Biochemist: The target is the ribonuclease P protein component from Gammaproteobacteria: MTSYTFTRELRLLTPAQFKSVFSNPIKASSAEITLLAIPNSEQHPRLGLTVAKRYVKRANQRNRIKRVIRDSFRLNQHNIPHLDIVVLVRNGVMEMENAELNKLIEKLWRKLSRRYNG

The starting antibody Fv is: VH: QVQLVQSGAEVKKPGASVKVSCKGSGYNIADGYIHWVRQAPGQRLEWIGEILPIISPKKYNQKFKGRVTLTVDISASTAYMELSSLRSEDTAVYYCARADGYDINLHYLDIWGQGTLVTVSS VL: DVVMTQSPLSLPVTPGEPASISCRSSQSLLDDDGDNQLNWYLQKPGQSPQLLIYGASNRASGVPDRFSGSGSGTDFTLKISRVEAEDVGVYYCMQVFHDPDTFGQGTKVEIK

A model of the two together, with the target as the first chain:
Amino acid sequence: MTSYTFTRELRLLTPAQFKSVFSNPIKASSAEITLLAIPNSEQHPRLGLTVAKRYVKRANQRNRIKRVIRDSFRLNQHNIPHLDIVVLVRNGVMEMENAELNKLIEKLWRKLSRRYNG
Amino acid sequence: QVQLVQSGAEVKKPGASVKVSCKGSGYNIADGYIHWVRQAPGQRLEWIGEILPIISPKKYNQKFKGRVTLTVDISASTAYMELSSLRSEDTAVYYCARADGYDINLHYLDIWGQGTLVTVSS
Amino acid sequence: DVVMTQSPLSLPVTPGEPASISCRSSQSLLDDDGDNQLNWYLQKPGQSPQLLIYGASNRASGVPDRFSGSGSGTDFTLKISRVEAEDVGVYYCMQVFHDPDTFGQGTKVEIK
Repeated sequence: MTSYTFTRELRLLTPAQFKSVFSNPIKASSAEITLLAIPNSEQHPRLGLTVAKRYVKRANQRNRIKRVIRDSFRLNQHNIPHLDIVVLVRNGVMEMENAELNKLIEKLWRKLSRRYNG
Repeated sequence: QVQLVQSGAEVKKPGASVKVSCKGSGYNIADGYIHWVRQAPGQRLEWIGEILPIISPKKYNQKFKGRVTLTVDISASTAYMELSSLRSEDTAVYYCARADGYDINLHYLDIWGQGTLVTVSS
Repeated sequence: DVVMTQSPLSLPVTPGEPASISCRSSQSLLDDDGDNQLNWYLQKPGQSPQLLIYGASNRASGVPDRFSGSGSGTDFTLKISRVEAEDVGVYYCMQVFHDPDTFGQGTKVEIK
């Protein structure tokens, strides 16, 4: 049976893990969201999610954006290549409703996969 | 040690452009924000804008809209500020400064460059 | 733009005496997490600005404990408990919550 839970193993947790992604990443982006990724040696993708207060000033909006993106990652985890992925957001993301945001992030997972594969 | 080292003083005519460089050492310039701030003679500090190297510049002071371009060459560890259509009022010392980290509770400029004097005169 | 108003604009001090600088913001700088997005800088003669205080009350690394910051929302204060000769220069408050970031006029501290 295939699990779709968002376990601790699926998270990038340390500054060193984030820093490694920033050095020479594969990118997939829109006006509102940038995905940065590097190949990992795990059996699954990992997600580092940062929603900077500098770009999203309201705490409830930061939490909403994080939740939508985490849920999408969780549900797509078996279709995403084994990459360490950092998600960065921009100002315009706060204006997006949940359905719109979900459609965007799902498109970006696919764009990232295509750029990794080829 | 962490440093920001800026290019040397420039003298320009009205209508010209200037491009000031800001080289970071002792840290990865992609790890945070680079801000640009200027100070005209006898005046207060004035924020120009910021760039987050991994994401395109998102914030410019509207006062400079259309005249300022912020860029970064990550491999050279160097940020640039280009200001076009220069006027005599743009005569100032231009500083770069960093805010380390992407998602921090408190935003502050902990390291500043030495400043670059740009003089605009005919 | 958020207007930052400092007082006094000029502050002659006798060494060893306390000094106090006021900074008032035209809008609240208190964010949803309870943090005040207000910083203080010192620009010594001929130098670039240096960070003194961040988040209204946190001293930056290497800043002597004679410097302290306080306040919340719209009213902030920087205090120097005992002014030393090396403390001369122009002090700026800076708000980093509202776009664009803005500075106060500066307070020139000098030995009288």

Structural biologist: Every structure and binding outcome here is a prediction, with no experimental measurement behind it.

Biochemist: Numbering sequentially along each chain, with H: for heavy, L: for light and no prefix for the target, is binding worse or better with H:H35Y/H:I55V?

Structural biologist: Worse, by prediction, so the start remains our reference. In CDR-H1, H:His35 only grazes Arg54, whereas tyrosine hydrogen-bonds to it. In CDR-H2, H:Ile55 lies against Leu88 and Arg90, whereas the shorter valine meets Thr34. Losing that packing may outweigh the new bond, but neither replacement is tested alone.

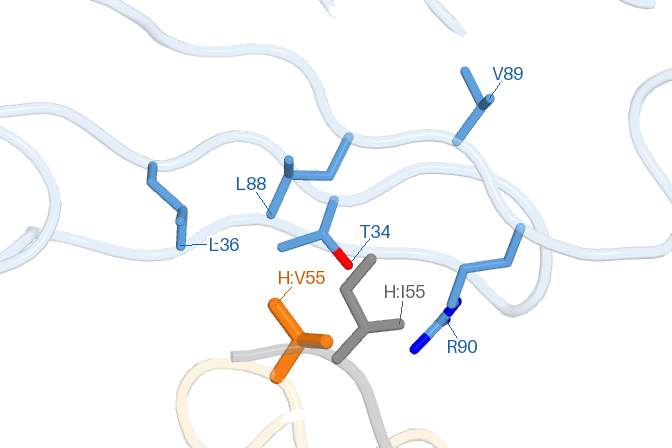
H:I55V near Thr34, Leu88 and Arg90, with the old side chain gray, the new one orange and target residues blue. Only one of the repeated predictions is pictured each time, with dashes for its possible hydrogen bonds; a bond that most other predictions lack is treated as absent in the text.

Biochemist: True or false: H:I54A/H:K58P would cost the antibody some binding.

Structural biologist: False; predicted binding is retained, and the reference stays. In CDR-H2, alanine still reaches Leu36 as H:Ile54 does, and neither H:Lys58 nor proline makes a lasting target contact. A salt bridge from L:Asp99 to Lys57 disappears, while H:Glu50 gains a hydrogen bond to Tyr55.

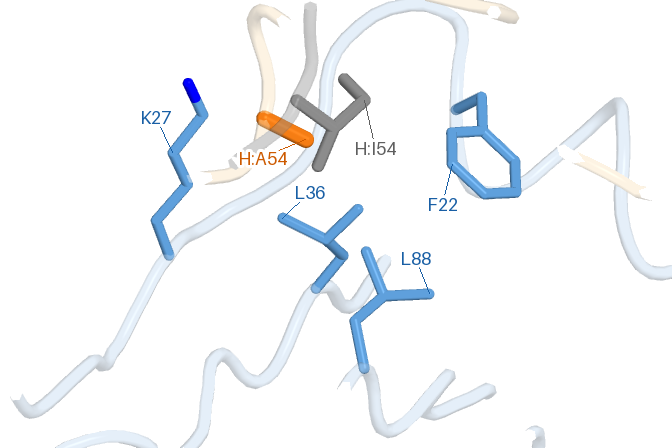
H:I54A with target residues Phe22, Lys27, Leu36 and Leu88.

Biochemist: Does L:D101G reduce affinity for the target?

Structural biologist: Yes, predicted affinity falls sharply. L:Asp101 in CDR-L3 forms a salt bridge with Arg54, which glycine cannot make. The variant has no reliable pose, but the size of the drop suggests this charge pair anchors the interface.

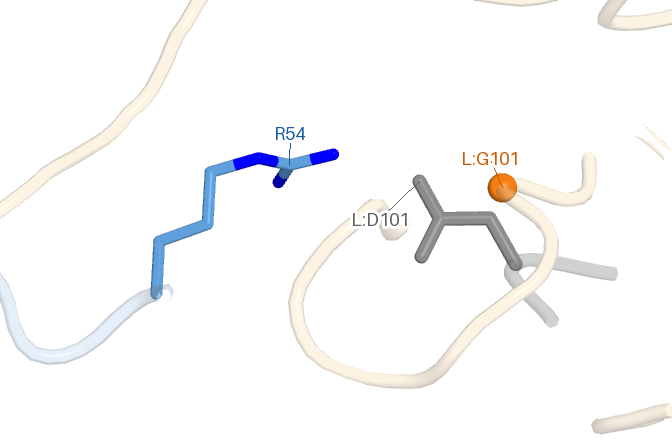
L:D101G beside target Arg54.

Biochemist: After H:Y33F/H:L52P, how well does the antibody bind?

Structural biologist: Far less well, the predictions say. In the reference, H:Tyr33 of CDR-H1 rests against Arg54 and Tyr55, and H:Leu52 of CDR-H2 also touches Tyr55. Phenylalanine removes a hydroxyl, and proline may distort the backbone. The variant cannot be placed with confidence, and the two effects cannot be separated.

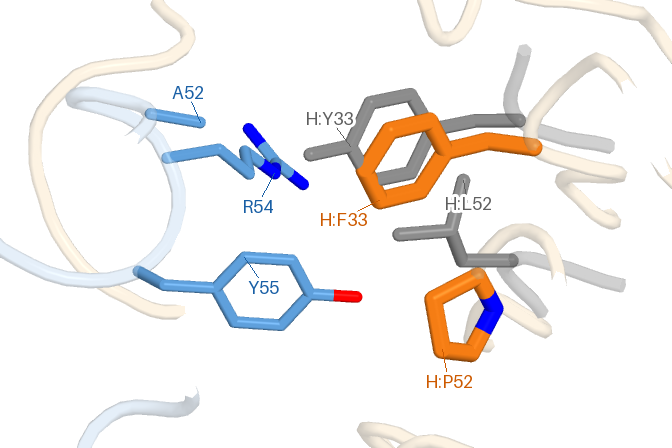
H:Y33F/H:L52P near target Ala52, Arg54 and Tyr55.

Biochemist: Is binding worse or better with H:N105Y?

Structural biologist: Much worse, as computed. H:Asn105 in CDR-H3 has a backbone hydrogen bond with Lys53. A bulky ring may keep the loop from approaching so closely, though there is no trustworthy pose to confirm that.

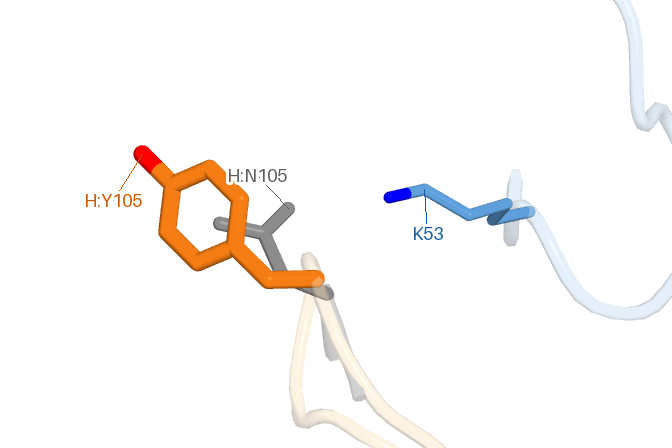
H:N105Y beside target Lys53, with the variant laid onto the reference pose.

Biochemist: True or false: H:Y33V would cost some binding.

Structural biologist: False; modelled binding holds, and the reference is unchanged. Valine gives up the ring's contacts with Arg54 and Tyr55. Meanwhile H:Glu50 gains a hydrogen bond to Tyr55, and H:Ile54 a backbone hydrogen bond with Lys27. These may compensate, so an aromatic ring seems dispensable here.

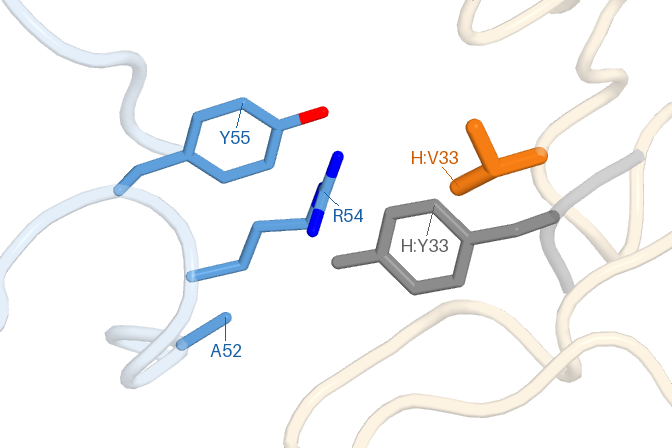
H:Y33V with target Ala52, Arg54 and Tyr55.

Biochemist: Does H:Y102D reduce affinity?

Structural biologist: Yes, computed affinity decreases. H:Tyr102 in CDR-H3 leans on Phe22, in a target helix. Where aspartate ends up is uncertain, but a small charged group is probably a poor partner for that nonpolar ring, even on such a basic target.

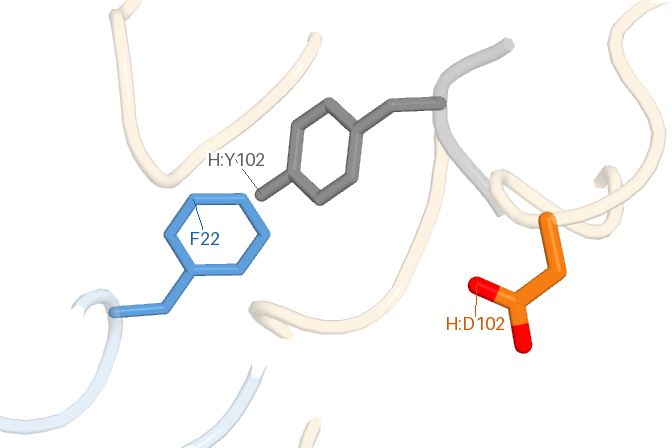
H:Y102D near target Phe22, with the variant overlaid on the reference pose.

Biochemist: And after H:Y102E, how well does it bind?

Structural biologist: Less well than the reference, by prediction, again without a dependable pose. Glutamate reaches one carbon farther than aspartate yet also fails to substitute for tyrosine, which suggests that Phe22 needs a nonpolar surface opposite it.

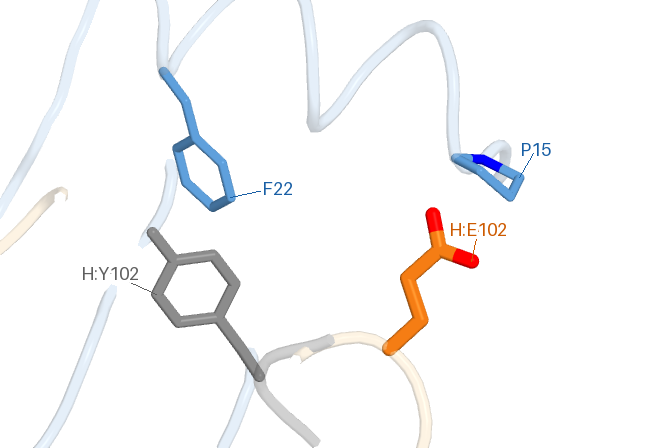
H:Y102E near target Pro15 and Phe22, with the variant overlaid on the reference pose.

Biochemist: Is binding worse or better with H:Y33E/H:I54L?

Structural biologist: It is predicted to be worse. Glutamate trades the packing of H:Tyr33 for a hydrogen bond to Tyr55. Leucine keeps the Leu36 contact and adds a backbone hydrogen bond with Lys27. Across the interface, L:Asp32 loses its packing against Arg58, and L:Phe97 against Lys57. The antibody may sit less snugly, but I cannot assign that to either replacement.

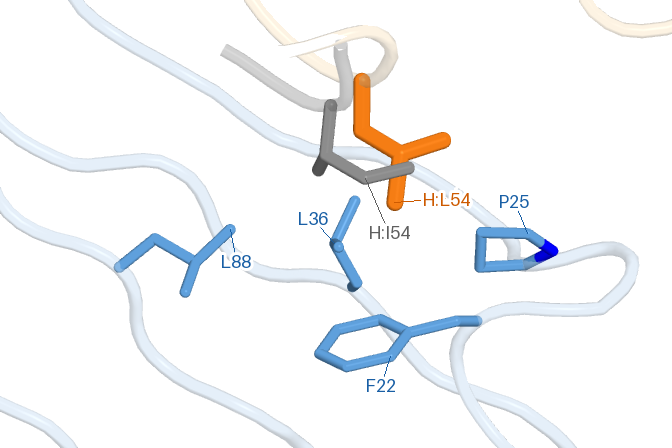
H:I54L among target Phe22, Pro25, Leu36 and Leu88.

Biochemist: True or false: H:H107I would cost some binding.

Structural biologist: True, some predicted binding is lost. H:His107 in CDR-H3 lies against Arg54, and so does isoleucine, but H:Tyr33 loses its own contact with that arginine. A flat ring may fit this crowded spot better than a branched chain. Hydrogen bonds also appear elsewhere, so the contacts explain the result only partly.

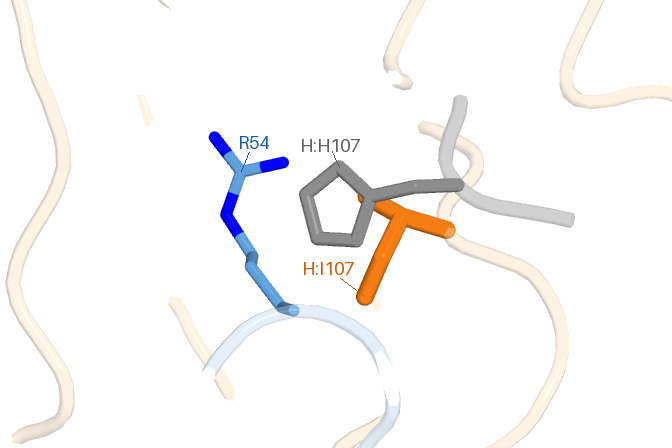
H:H107I beside target Arg54.

Biochemist: Does H:P57D reduce affinity?

Structural biologist: No, predicted affinity increases, and this variant becomes the reference. H:Pro57 in CDR-H2 has no persistent target contact, whereas aspartate touches Tyr55 and hydrogen-bonds to it. Nearby, H:Ile54 and H:Ile55 gain backbone hydrogen bonds with Lys27 and Arg90, respectively. An added acceptor and a freer backbone plausibly outweigh the losses elsewhere, which include the L:Asp99 salt bridge.

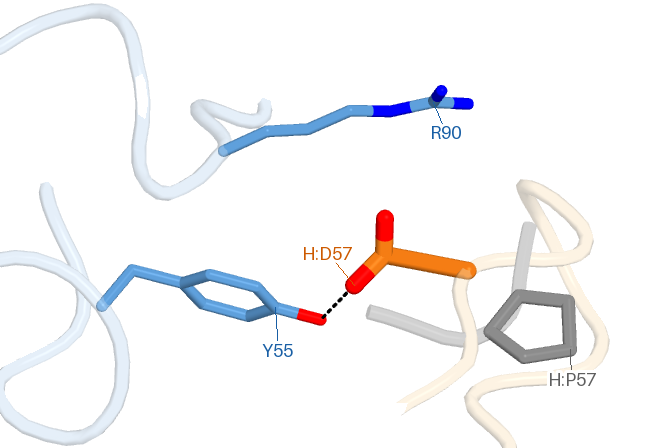
H:P57D with target Tyr55 and Arg90.

Biochemist: After adding H:P53V, how well does it bind?

Structural biologist: Better than before, as modelled, so it joins H:P57D in the reference. Neither proline nor valine at this CDR-H2 position steadily touches the target. H:Asn105 gains a hydrogen bond to Lys53, while H:Ile55 loses its bond with Arg90. That exchange does not explain the gain, which may come from loop shape.

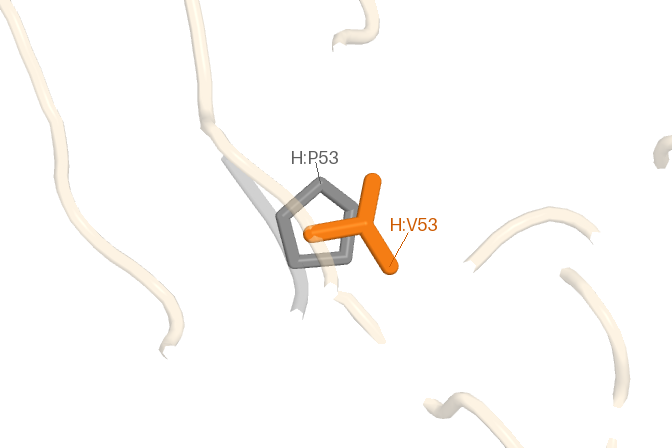
H:P53V, with no target residue close enough to be drawn.

Biochemist: Is binding worse or better with L:V96T?

Structural biologist: Neither; predicted binding is about unchanged, and the reference keeps valine. Both residues at this CDR-L3 position make a backbone hydrogen bond with Arg54. Their similar shapes probably make the exchange tolerable, although a few contacts elsewhere drop away.

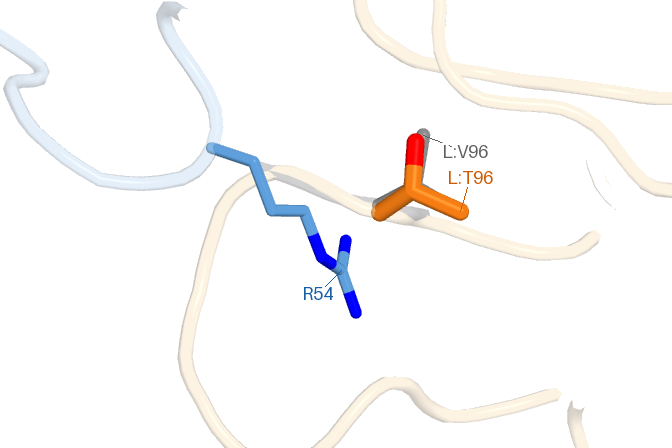
L:V96T beside target Arg54.

Biochemist: True or false: H:G101L/H:Y102L would cost some binding.

Structural biologist: False; it gains predicted binding, and both replacements enter the reference. H:Gly101 has no stable contact, while leucine there reaches Phe22 and Leu88. Going into this step, H:Tyr102 touches Phe22, Thr50, Ala52, Tyr55 and Leu88 and hydrogen-bonds to the Val89 backbone. Its replacement lies along the helix instead, against Pro15, Phe18, Lys19 and Phe22.

Farther along CDR-H3, H:Asp103 lets go of Thr50 and Ala52, while H:Ile104 takes up Ala52 and bonds backbone to backbone with Lys53. Better coverage of nonpolar surface is the likely benefit, and the credit belongs to the pair.

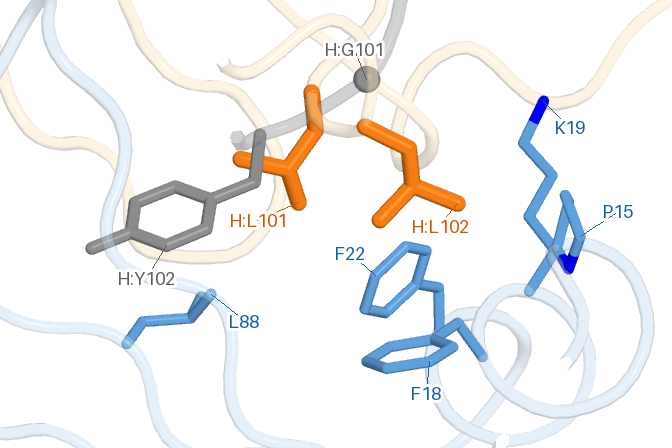
H:G101L/H:Y102L with target Pro15, Phe18, Lys19, Phe22 and Leu88, the old binder laid onto the new pose.

Biochemist: Does H:N105S reduce affinity?

Structural biologist: No, computed affinity seems steady, and asparagine stays. H:Asn105 now rests against Lys53, which serine only brushes. Set beside the earlier tyrosine result, this suggests that avoiding bulk matters more than that contact, though the surrounding loop has since changed.

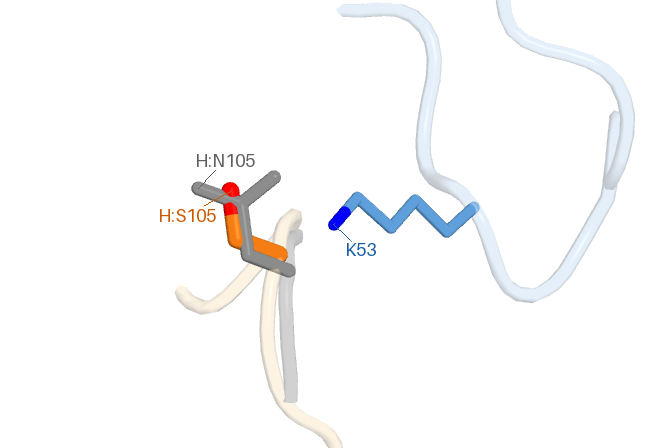
H:N105S beside target Lys53.

Biochemist: After L:D33N, how well does it bind?

Structural biologist: It is expected to bind about as well, so the reference stands. L:Asp33 in CDR-L1 forms salt bridges with Lys53 and Arg62. Neutral asparagine loses both, but still touches Lys53 and hydrogen-bonds to Arg62. Neighboring L:Asp32 picks up a salt bridge with Arg62, so this acidic cluster appears able to cover for one missing charge.

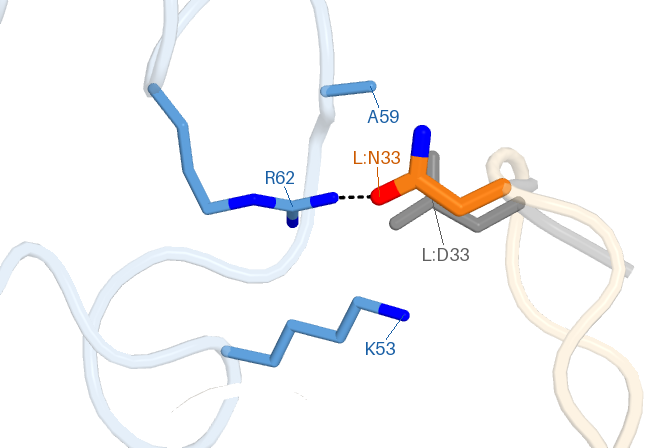
L:D33N with target Lys53, Ala59 and Arg62.

Biochemist: Is binding worse or better with H:D57L/H:L106Y?

Structural biologist: Worse, by prediction. Leucine preserves the packing of H:Asp57 against Tyr55 and Arg90 but cannot make its hydrogen bond. In CDR-H3, neither H:Leu106 nor tyrosine holds a target contact. Despite some gains elsewhere, H:Asp100 loses its salt bridge with Lys19, and L:Val96 its backbone bond with Arg54. These polar losses may explain the decline, and either replacement could contribute.

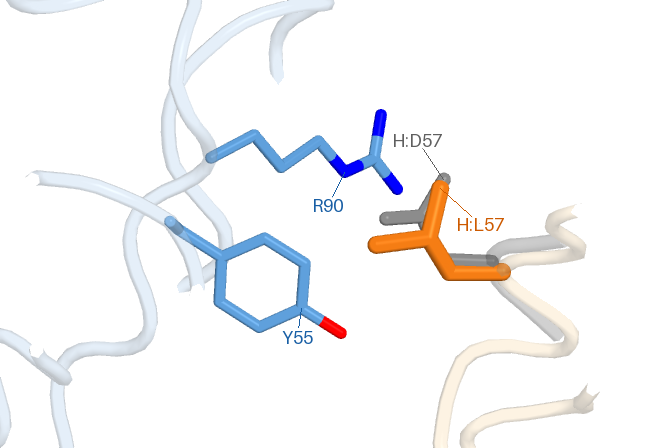
H:D57L with target Tyr55 and Arg90.

Biochemist: Which design ranks best overall?

Structural biologist: The one carrying H:P53V/H:P57D/H:G101L/H:Y102L, which is predicted to bind far better than the start and has a confidently modelled interface: VH: QVQLVQSGAEVKKPGASVKVSCKGSGYNIADGYIHWVRQAPGQRLEWIGEILVIISDKKYNQKFKGRVTLTVDISASTAYMELSSLRSEDTAVYYCARADLLDINLHYLDIWGQGTLVTVSS VL: DVVMTQSPLSLPVTPGEPASISCRSSQSLLDDDGDNQLNWYLQKPGQSPQLLIYGASNRASGVPDRFSGSGSGTDFTLKISRVEAEDVGVYYCMQVFHDPDTFGQGTKVEIK

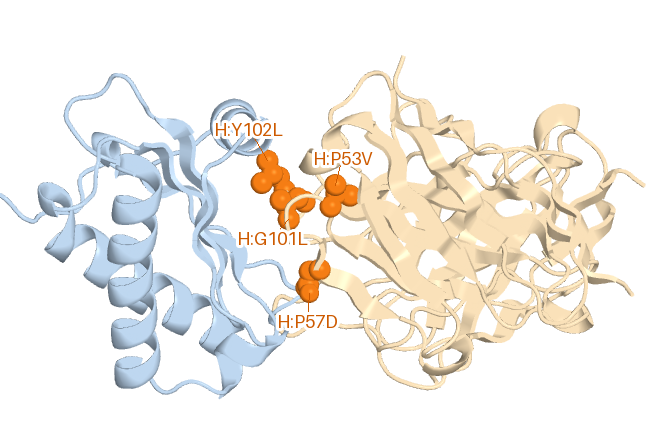
The whole final complex, with the target pale blue, the binder pale orange and side chains that differ from the start as orange spheres.

Biochemist: What does this target want from a binder?

Structural biologist: The predictions favor acidic side chains facing its basic stretch. H:Glu50 and L:Asp101 pair with Arg54, with the ring of H:His107 alongside, while L:Asp31, L:Asp32, L:Asp33 and L:Asp35 together meet Lys53, Arg58 and Arg62. Tyr55 suits a hydrogen-bond acceptor such as H:Asp57, and valine is preferred to proline at nearby H:53. The nonpolar surface around Phe18, Phe22 and Leu88 calls for hydrophobic side chains, here the paired H:Leu101 and H:Leu102.

They tolerate valine at H:33, serine at H:105, threonine at L:96 and asparagine at L:33, each tried separately. They disfavor stripping the side chain from L:Asp101, putting an acid at H:102, placing a bulky ring at H:105 or exchanging H:His107 for isoleucine.